The target is a carrier domain-containing protein from Actinomycetes.

Target sequence: MTTTTPLVEQLRALPRPERRSRVEELARTEFRTALLMSEDEDVPLDQNYFDLGLTSLRVTEIKQRLEAQLGCAIDTAVLFAVPTLGRLVEYLQNEILPKLTGEATAAQPKAASTVPAGRKALVTDLLNDLYKD

Starting minibinder: NSDDSDDENEGLFEILQALFPIARFLLKNGKKLSSSKKKKIRKILKKLKKRLDSLADDDSSPDLKKIAYQFIQELEELIKSQ

This is the structural model for those sequences.
């Protein structure tokens, strides 16, 4: 499921508060770059980043780069339900980081099995047709 | 006493979830797509747009439907620029 990457190795070597700061800066850097901001500018944490000018293609690129660096999937719903940098940072710090560093909280639902929705089968069929050939 | 509620936006997120792999595919392979593959992607996007049209407007997420339409449009423009 998850892949150990150089970033994950670095995170495991850090004290817990520094892990959280490192993940936050990772996300901030990706968004600053995607929004064409200078290093002197801060990305607002609580503003909808589509209102800041981000395109969905840029969000896709951010998702891909974060997943590659962290070695695990990022939930699409997080990026769209409350589309703010602050929400993504909370998700990375509280949901992703513990999985990467072995900080297994007993509160994490291990039986988070995906209950298949019948509607997802239709979308999957469309994507399979795309990747055929 | 957990509420086992269905997410009212489930159909909308399903469409958004399908758009990400299409976007990833186009970003990775866009300059090298055959006309046949472009045609297939346009058909998929058209089907997703029709599903989006059929979803009831959800007062809790009015901007999400708009974002999904804009996402589809971005992908159509990306294919066109190839």
């Amino acid at each position: 499921m998850t892949t150990t990457t150089p970033l994950v190795e670095q995170l495991r070597a850090l004290p817990r508060p520094e892990r959280r700061s490192r993940v936050e800066e990772l996300a901030r850097t990706e968004f600053r770059t995607a929004l064409l901001m200078s290093e002197d500018e801060d990305v607002p944490l609580d503003q909808n980043y589509f209102d800041l000018g981000l395109t969905s293609l840029r969000v896709t690129e951010i998702k891909q780069r974060l997943e590659a660096q962290l070695g695990c999937a990022i939930d699409t719903a997080v990026l769209f339900a409350v589309p703010t940098l602050g929400r993504l940072v909370e998700y990375l710090q509280n949901e992703i980081l513990p999985k990467l560093t072995g900080e297994a909280t007993a509160a994490q639902p291990k039986a988070a099995s995906t209950v298949p929705a019948g509607r997802k089968a239709l979308v999957t069929d469309l994507l399979n047709d795309l990747y055929k050939d | 006493n957990s509420d086992d509620s269905d997410d009212e936006n489930e159909g909308l997120f399903e469409i958004l979830q399908a758009l990400f792999p299409i976007a990833r595919f186009l970003l990775k392979n866009g300059k090298k797509l055959s006309s046949s593959k472009k045609k297939k992607i346009r058909k998929i996007l058209k089907k997703l747009k029709k599903r989006l049209d059929s979803l009831a407007d959800d007062d809790s997420s009015p901007d999400l439907k708009k974002i999904a339409y804009q996402f589809i449009q971005e992908l159509e423009e990306l294919i066109k620029s190839q």

All structures and binding outcomes here come from computer prediction, and none has been measured in an experiment.

The first mutant, A18H/L27R, is predicted to be deleterious relative to the starting design, which serves as the template. Both positions are in binder helix 1. A18 only grazes target V123 and L127, and histidine there settles against V123. L27 lies against target T60 and E61, whereas arginine forms a salt bridge with E61 but leaves T60. Binder A23 also loses T60, and binder L78 loses target L57. An exposed salt bridge may be poor payment for that nonpolar packing, although the histidine could share the blame.

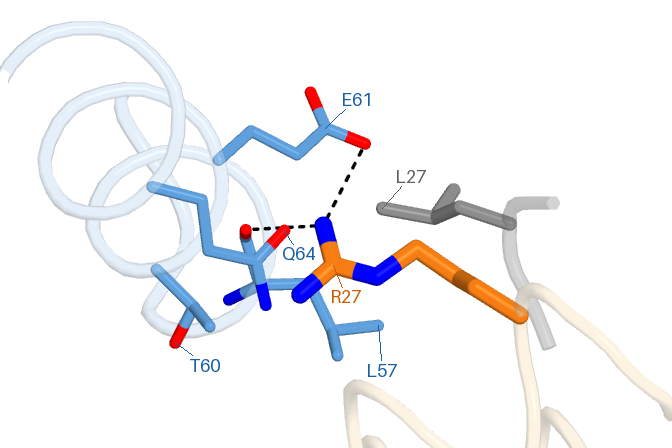
L27R near target L57, T60, E61 and Q64, with the old side chain in gray, the new one in orange and target residues in blue. The close-ups each come from a single predicted structure, whose polar contacts are dashed; some don't hold up in repeat predictions, and the text doesn't count them.

K47A/F71S is expected to hurt badly. K47, in binder helix 2, has only a marginal contact with target L126, while F71, in helix 3, rests on target S56 and F80. The mutant cannot be placed reliably on the target, so there are no new contacts to read. My main suspect is F71S, since a small hydroxyl side chain cannot replace a ring packed against another aromatic, but the two mutations are not separated.

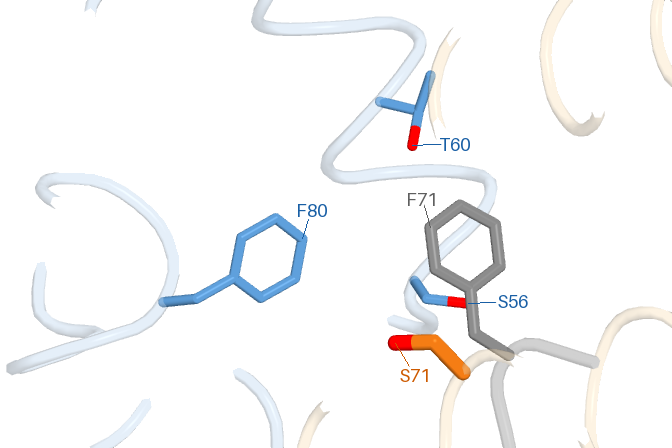
F71S with target S56, T60 and F80.

With F13L alone, predicted binding is essentially unchanged. The phenylalanine in binder helix 1 covers target A77 and A81, and the smaller leucine keeps A77 only. These alanines offer a shallow nonpolar surface that apparently does not require an aromatic ring. With no clear gain, the starting design remains the template.

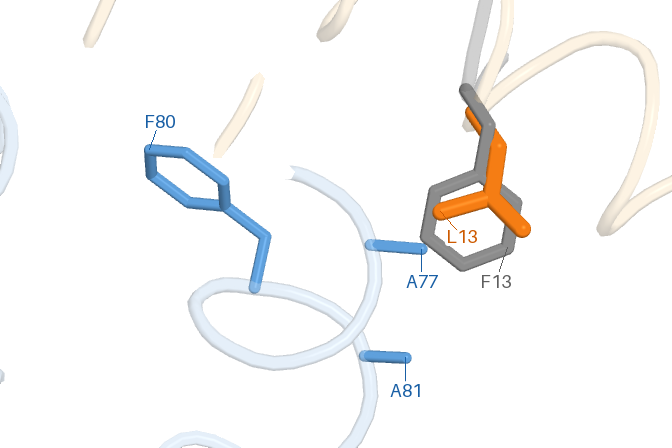
F13L beside target A77, F80 and A81.

F13L/K40S is also predicted to be neutral. This time L13 has no persistent partner on the target, and serine at position 40 in helix 2 gives up the lysine's salt bridge to target D133 without replacing it. D133 is the last residue of the target chain, and an ion pair with an exposed, probably mobile end may be worth little. Neither mutation is kept.

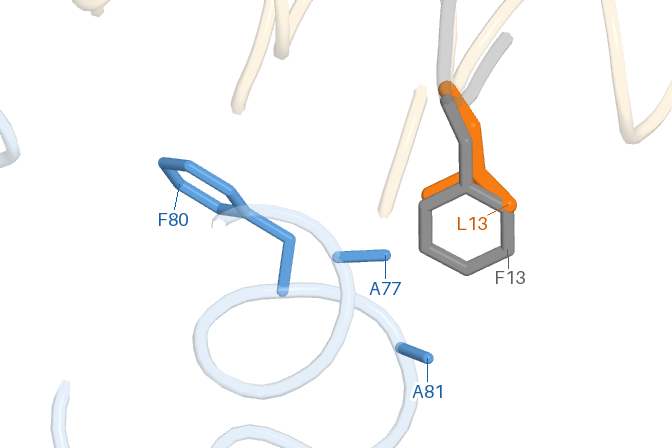
F13L, from the F13L/K40S mutant, with target A77, F80 and A81.

F20S is expected to hurt. In the template, this helix 1 ring lies among target V59, T60, K63, T76 and F80, and serine reaches only T76. Nearby contacts go too, with binder E14 leaving target R119 and binder Q17 leaving target T76. The likely explanation is that serine offers too little nonpolar surface for this site when nothing else changes to compensate.

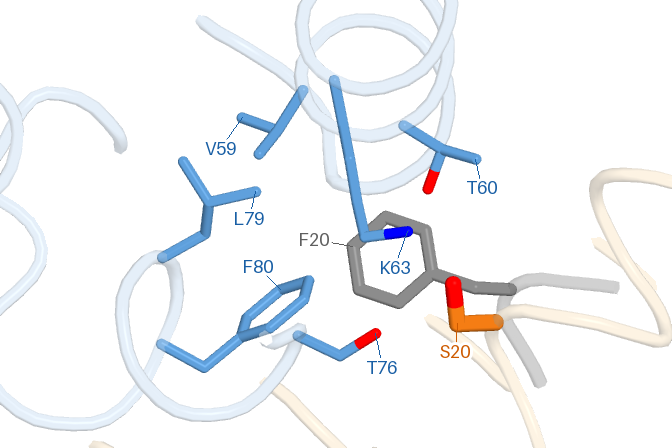
F20S among target V59, T60, K63, T76, L79 and F80.

Predicted binding is reduced for K37N/E74N. K37, in binder helix 2, lies against target L130 and hydrogen bonds to its backbone, while asparagine keeps only the packing. E74, in helix 3, sits against target T55, S56 and L57 and accepts hydrogen bonds from the backbone of S56 and L57. N74 merely touches L57.

Target S56 and L57 begin a helix, where free backbone NH groups make a natural site for a carboxylate. A shorter, neutral side chain plausibly serves that site less well. Both mutations remove backbone hydrogen bonds, however, so the cost cannot be assigned to one of them.

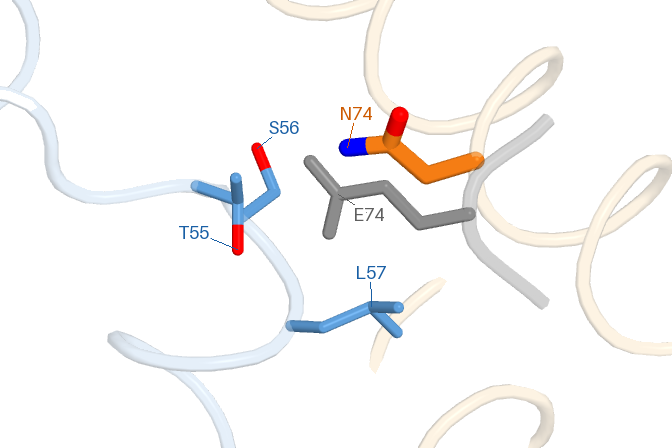
E74N at target T55, S56 and L57.

A18L is predicted to be neutral. Where the binder's alanine hardly reaches the target's C-terminal helix, leucine makes proper contact with V123 and L126. The chemistry looks suitable, but the added packing brings no clear predicted benefit on this template, and the mutation is not adopted.

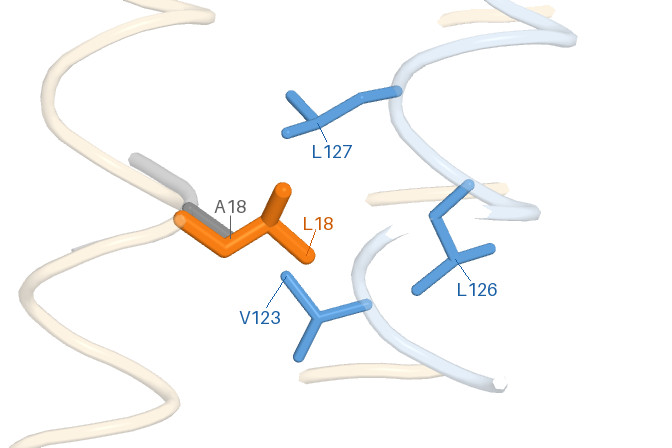
A18L facing target V123, L126 and L127.

For Q17L/R51L/L78I, predicted binding is sharply reduced. In the template, Q17 in helix 1 contacts target T76, R51 in helix 2 contacts target L122, and L78 in helix 3 contacts target L57. The mutant has no trustworthy bound arrangement. Replacing two polar residues with leucine and putting a beta-branched side chain into helix 3 could disturb either the interface or the binder itself, and the contacts cannot tell us which.

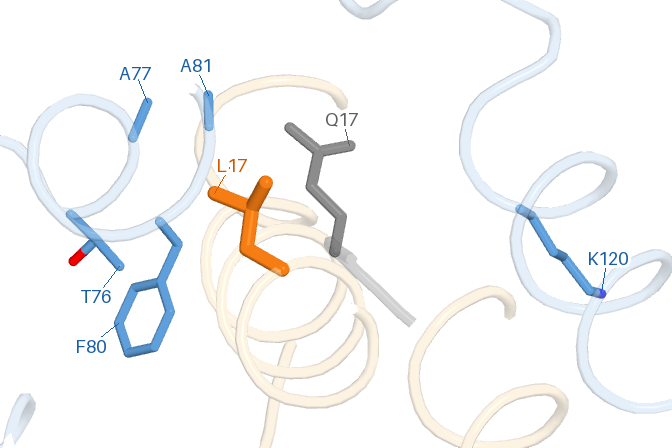
Q17L with target T76, A77, F80, A81 and K120.

I22R/L78H is predicted to be strongly deleterious. I22, in binder helix 1, just brushes target L127, and L78 lies on target L57. Again, no dependable complex emerges. Both mutations put polar groups where a hydrophobic side chain faces a target leucine, which could be costly. A residue with as little target contact as I22 may also matter for holding the binder's own helices together.

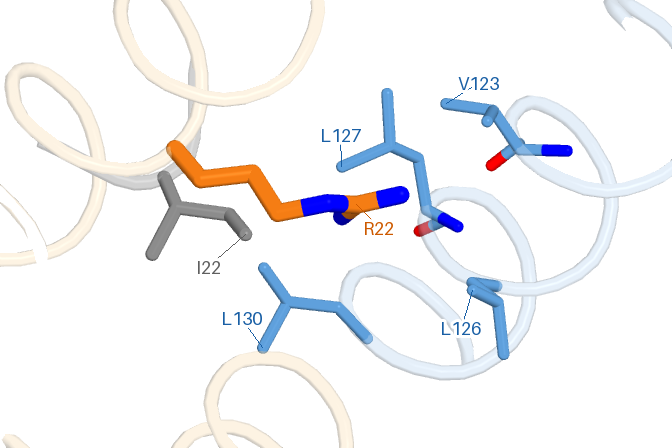
I22R, with the mutant overlaid on the template's pose, near target V123, L126, L127 and L130.

L27H/I41V is expected to hurt. Histidine at 27 loses the leucine's hold on target T60 and E61 and finds no stable replacement, and binder L78 again comes away from target L57. In helix 2, valine at 41 still touches target L130, as isoleucine does. The visible damage therefore centers on position 27, suggesting that a polar side chain fits poorly there, though the smaller valine may contribute.

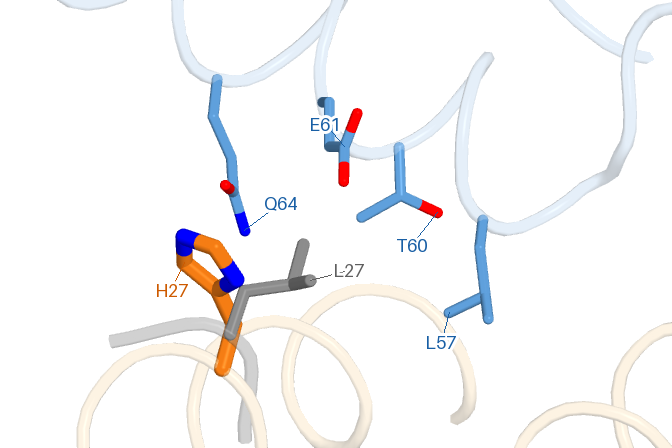
L27H next to target L57, T60, E61 and Q64.

Q17L/L48M/F71W is expected to hurt severely. The mutations affect the binder's Q17 contact with target T76, the faint contact of L48 in helix 2 with target L126, and the packing of F71 on target S56 and F80. The resulting complex is too uncertain to interpret. Tryptophan may be too bulky for position 71, but Q17L has already appeared in another mutant with a large predicted loss, so it is a suspect too.

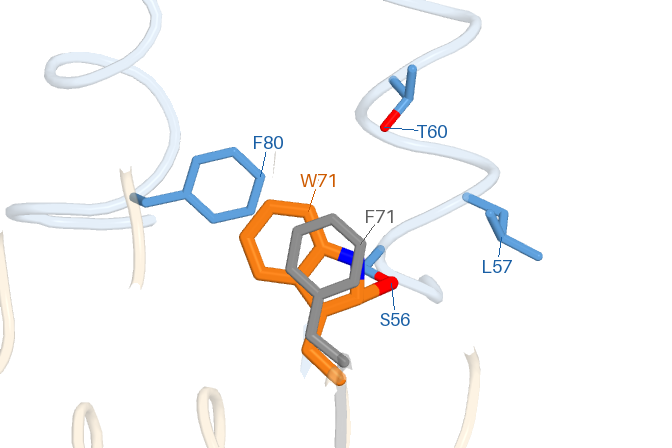
F71W against target S56, L57, T60 and F80.

F13W/L27I/L78M is predicted to be deleterious. Each new side chain keeps its predecessor's target partners: A77 and A81 for W13, T60 and E61 for I27, and L57 for M78. The only contact to disappear is between binder L16 and target F80. The larger tryptophan might nudge helix 1 away there, but the contacts explain little of this result. Keeping a position hydrophobic evidently does not guarantee an equally good fit.

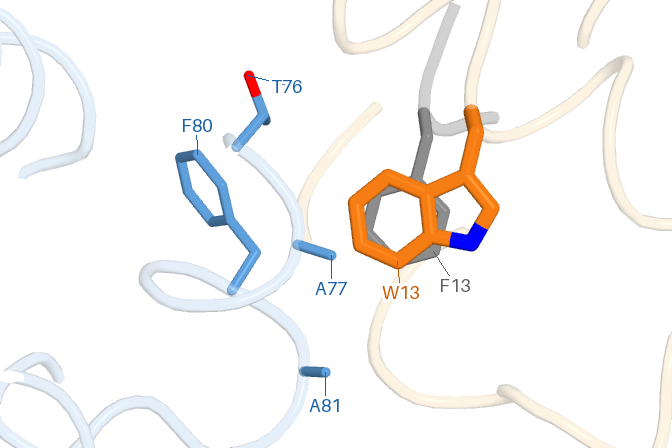
F13W with target T76, A77, F80 and A81.

Predicted binding is greatly reduced with R24K/F71W. R24, in binder helix 1, lies against target Q64 and forms a salt bridge with target E67, while F71 sits on S56 and F80. No credible docking is obtained for the mutant. Lysine preserves the positive charge, and F71W recurs from an earlier large loss, so I lean toward the tryptophan as the cause, though it is never tested alone.

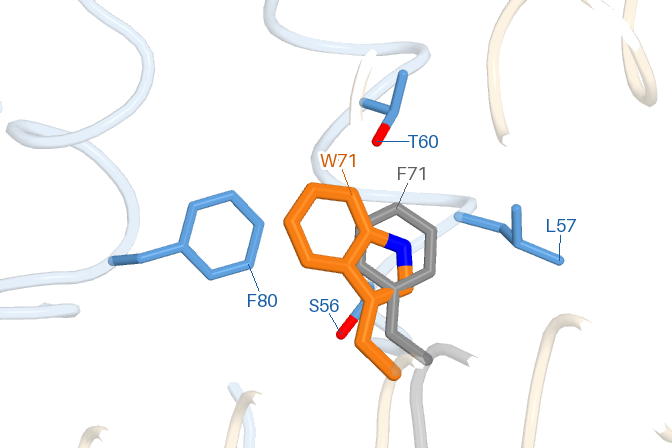
F71W, from the R24K/F71W mutant, with target S56, L57, T60 and F80.

F20T/R24E/L27F is predicted to be beneficial. These mutations run along one face of binder helix 1. Threonine at 20 keeps target K63 and T76 but releases V59, T60 and F80. Glutamate at 24 lies against target T60 and Q64 and forms a salt bridge with K63 in place of the arginine's bridge to E67, which is now a nearby like charge. Phenylalanine at 27 extends the leucine's coverage of T60 and E61 to target L57 and Q64. Elsewhere, binder E74 loses its packing against target S56.

Since F20S alone is predicted to be deleterious, it is notable that a small residue works here. Threonine's methyl group may help, or the new ring and salt bridge may offset the loss of F20. No single mutation can take the credit, and all three go into the new template.

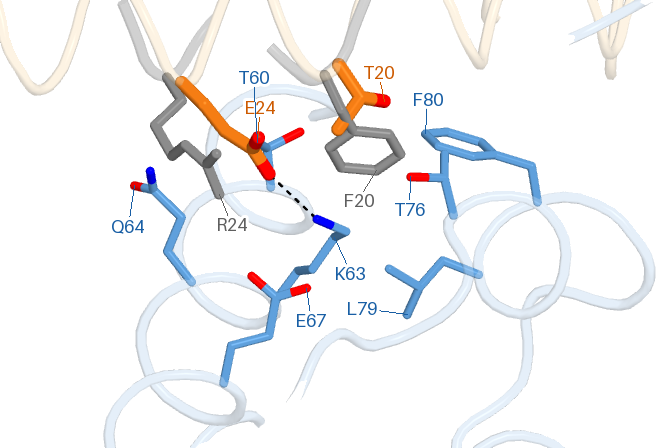
F20T and R24E with target T60, K63, Q64, E67, T76, L79 and F80.

On this template, E24H is expected to hurt. Histidine contacts target Q64 and hydrogen bonds to it, but gives up T60 and the K63 salt bridge. Binder T20 also loses target T76, and binder A23 and F27 both lose target T60. Because this is a single mutation, it suggests that the glutamate helps seat this stretch of helix, and that pairing with K63 outweighs any repulsion from E67. E24 stays.

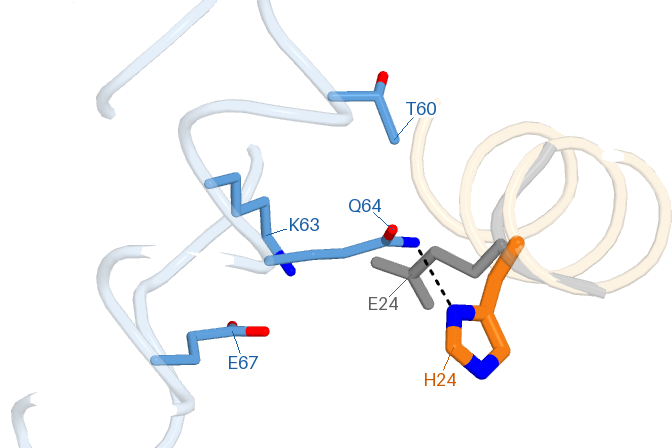
E24H among target T60, K63, Q64 and E67.

With F13L/A18L, predicted binding is improved. In the current template F13 contacts target F80 and A81, and leucine keeps both. L18 turns the alanine's glancing contact with target V123 into real packing. Binder K40 also gains contact with target D129, while binder E14 loses a salt bridge to target R119.

Each mutation was neutral by itself on the starting design. The gain may come from their combination or from the remodeled helix 1 around them, so an earlier neutral result need not hold on a new background. Both are carried forward.

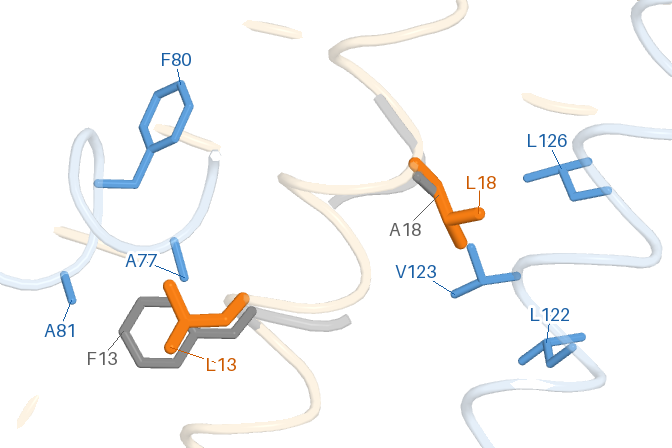
F13L and A18L with target A77, F80, A81, L122, V123 and L126.

P21V is expected to help. Proline at this helix 1 position touches only target L127, whereas valine reaches V123, L126 and L127. Binder E14 gains target L122, and binder Q17 gains target R119 and V123. Valine suits this aliphatic surface and also restores the backbone NH that proline lacks, so better packing and a more regular helix may both contribute. The mutation is kept.

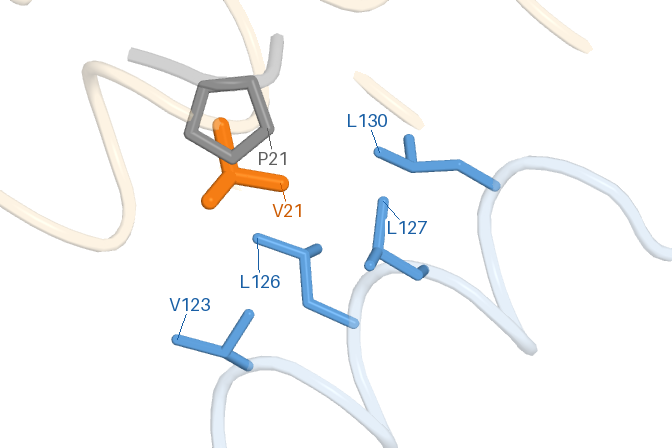
P21V against target V123, L126, L127 and L130.

The best design overall carries F13L/A18L/F20T/P21V/R24E/L27F, all in helix 1. Its predicted binding is much improved over the start, and its interface is modelled with confidence.

Final sequence: NSDDSDDENEGLLEILQLLTVIAEFLFKNGKKLSSSKKKKIRKILKKLKKRLDSLADDDSSPDLKKIAYQFIQELEELIKSQ

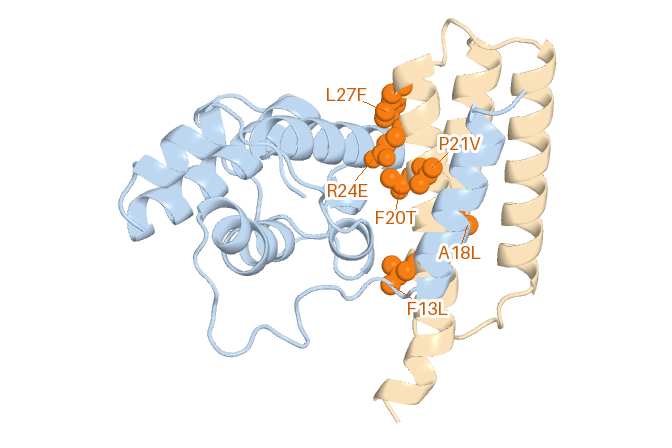
The final complex, with the target in pale blue, the binder in pale orange and side chains that differ from the start as orange spheres.

For this target, the predictions favor nonpolar coverage of two regions. One is the C-terminal helix from L122 to Y131, met by binder L18, V21, I22, F25, I41 and I44, where the clearest single gain comes from replacing proline with valine at 21. The other surrounds target F80 and is met by binder L13, L16, L64, I67 and F71. Along target L57 to Q64, the favored combination is a small threonine at 20, a glutamate at 24 paired with target K63, and a phenylalanine at 27. It also seems wise to keep E74 on the backbone of target S56 and L57, L78 against L57, and K37 on the backbone of L130.

The predictions argue against serine at 20 without compensating changes, and against histidine at 24. With less certainty, because they appear only in combinations, they disfavor polar residues at 22, 27 and 78, leucine at 17, serine or tryptophan at 71, and asparagine at 37 or 74. The salt bridge from binder K40 to the target's terminal D133 appears dispensable.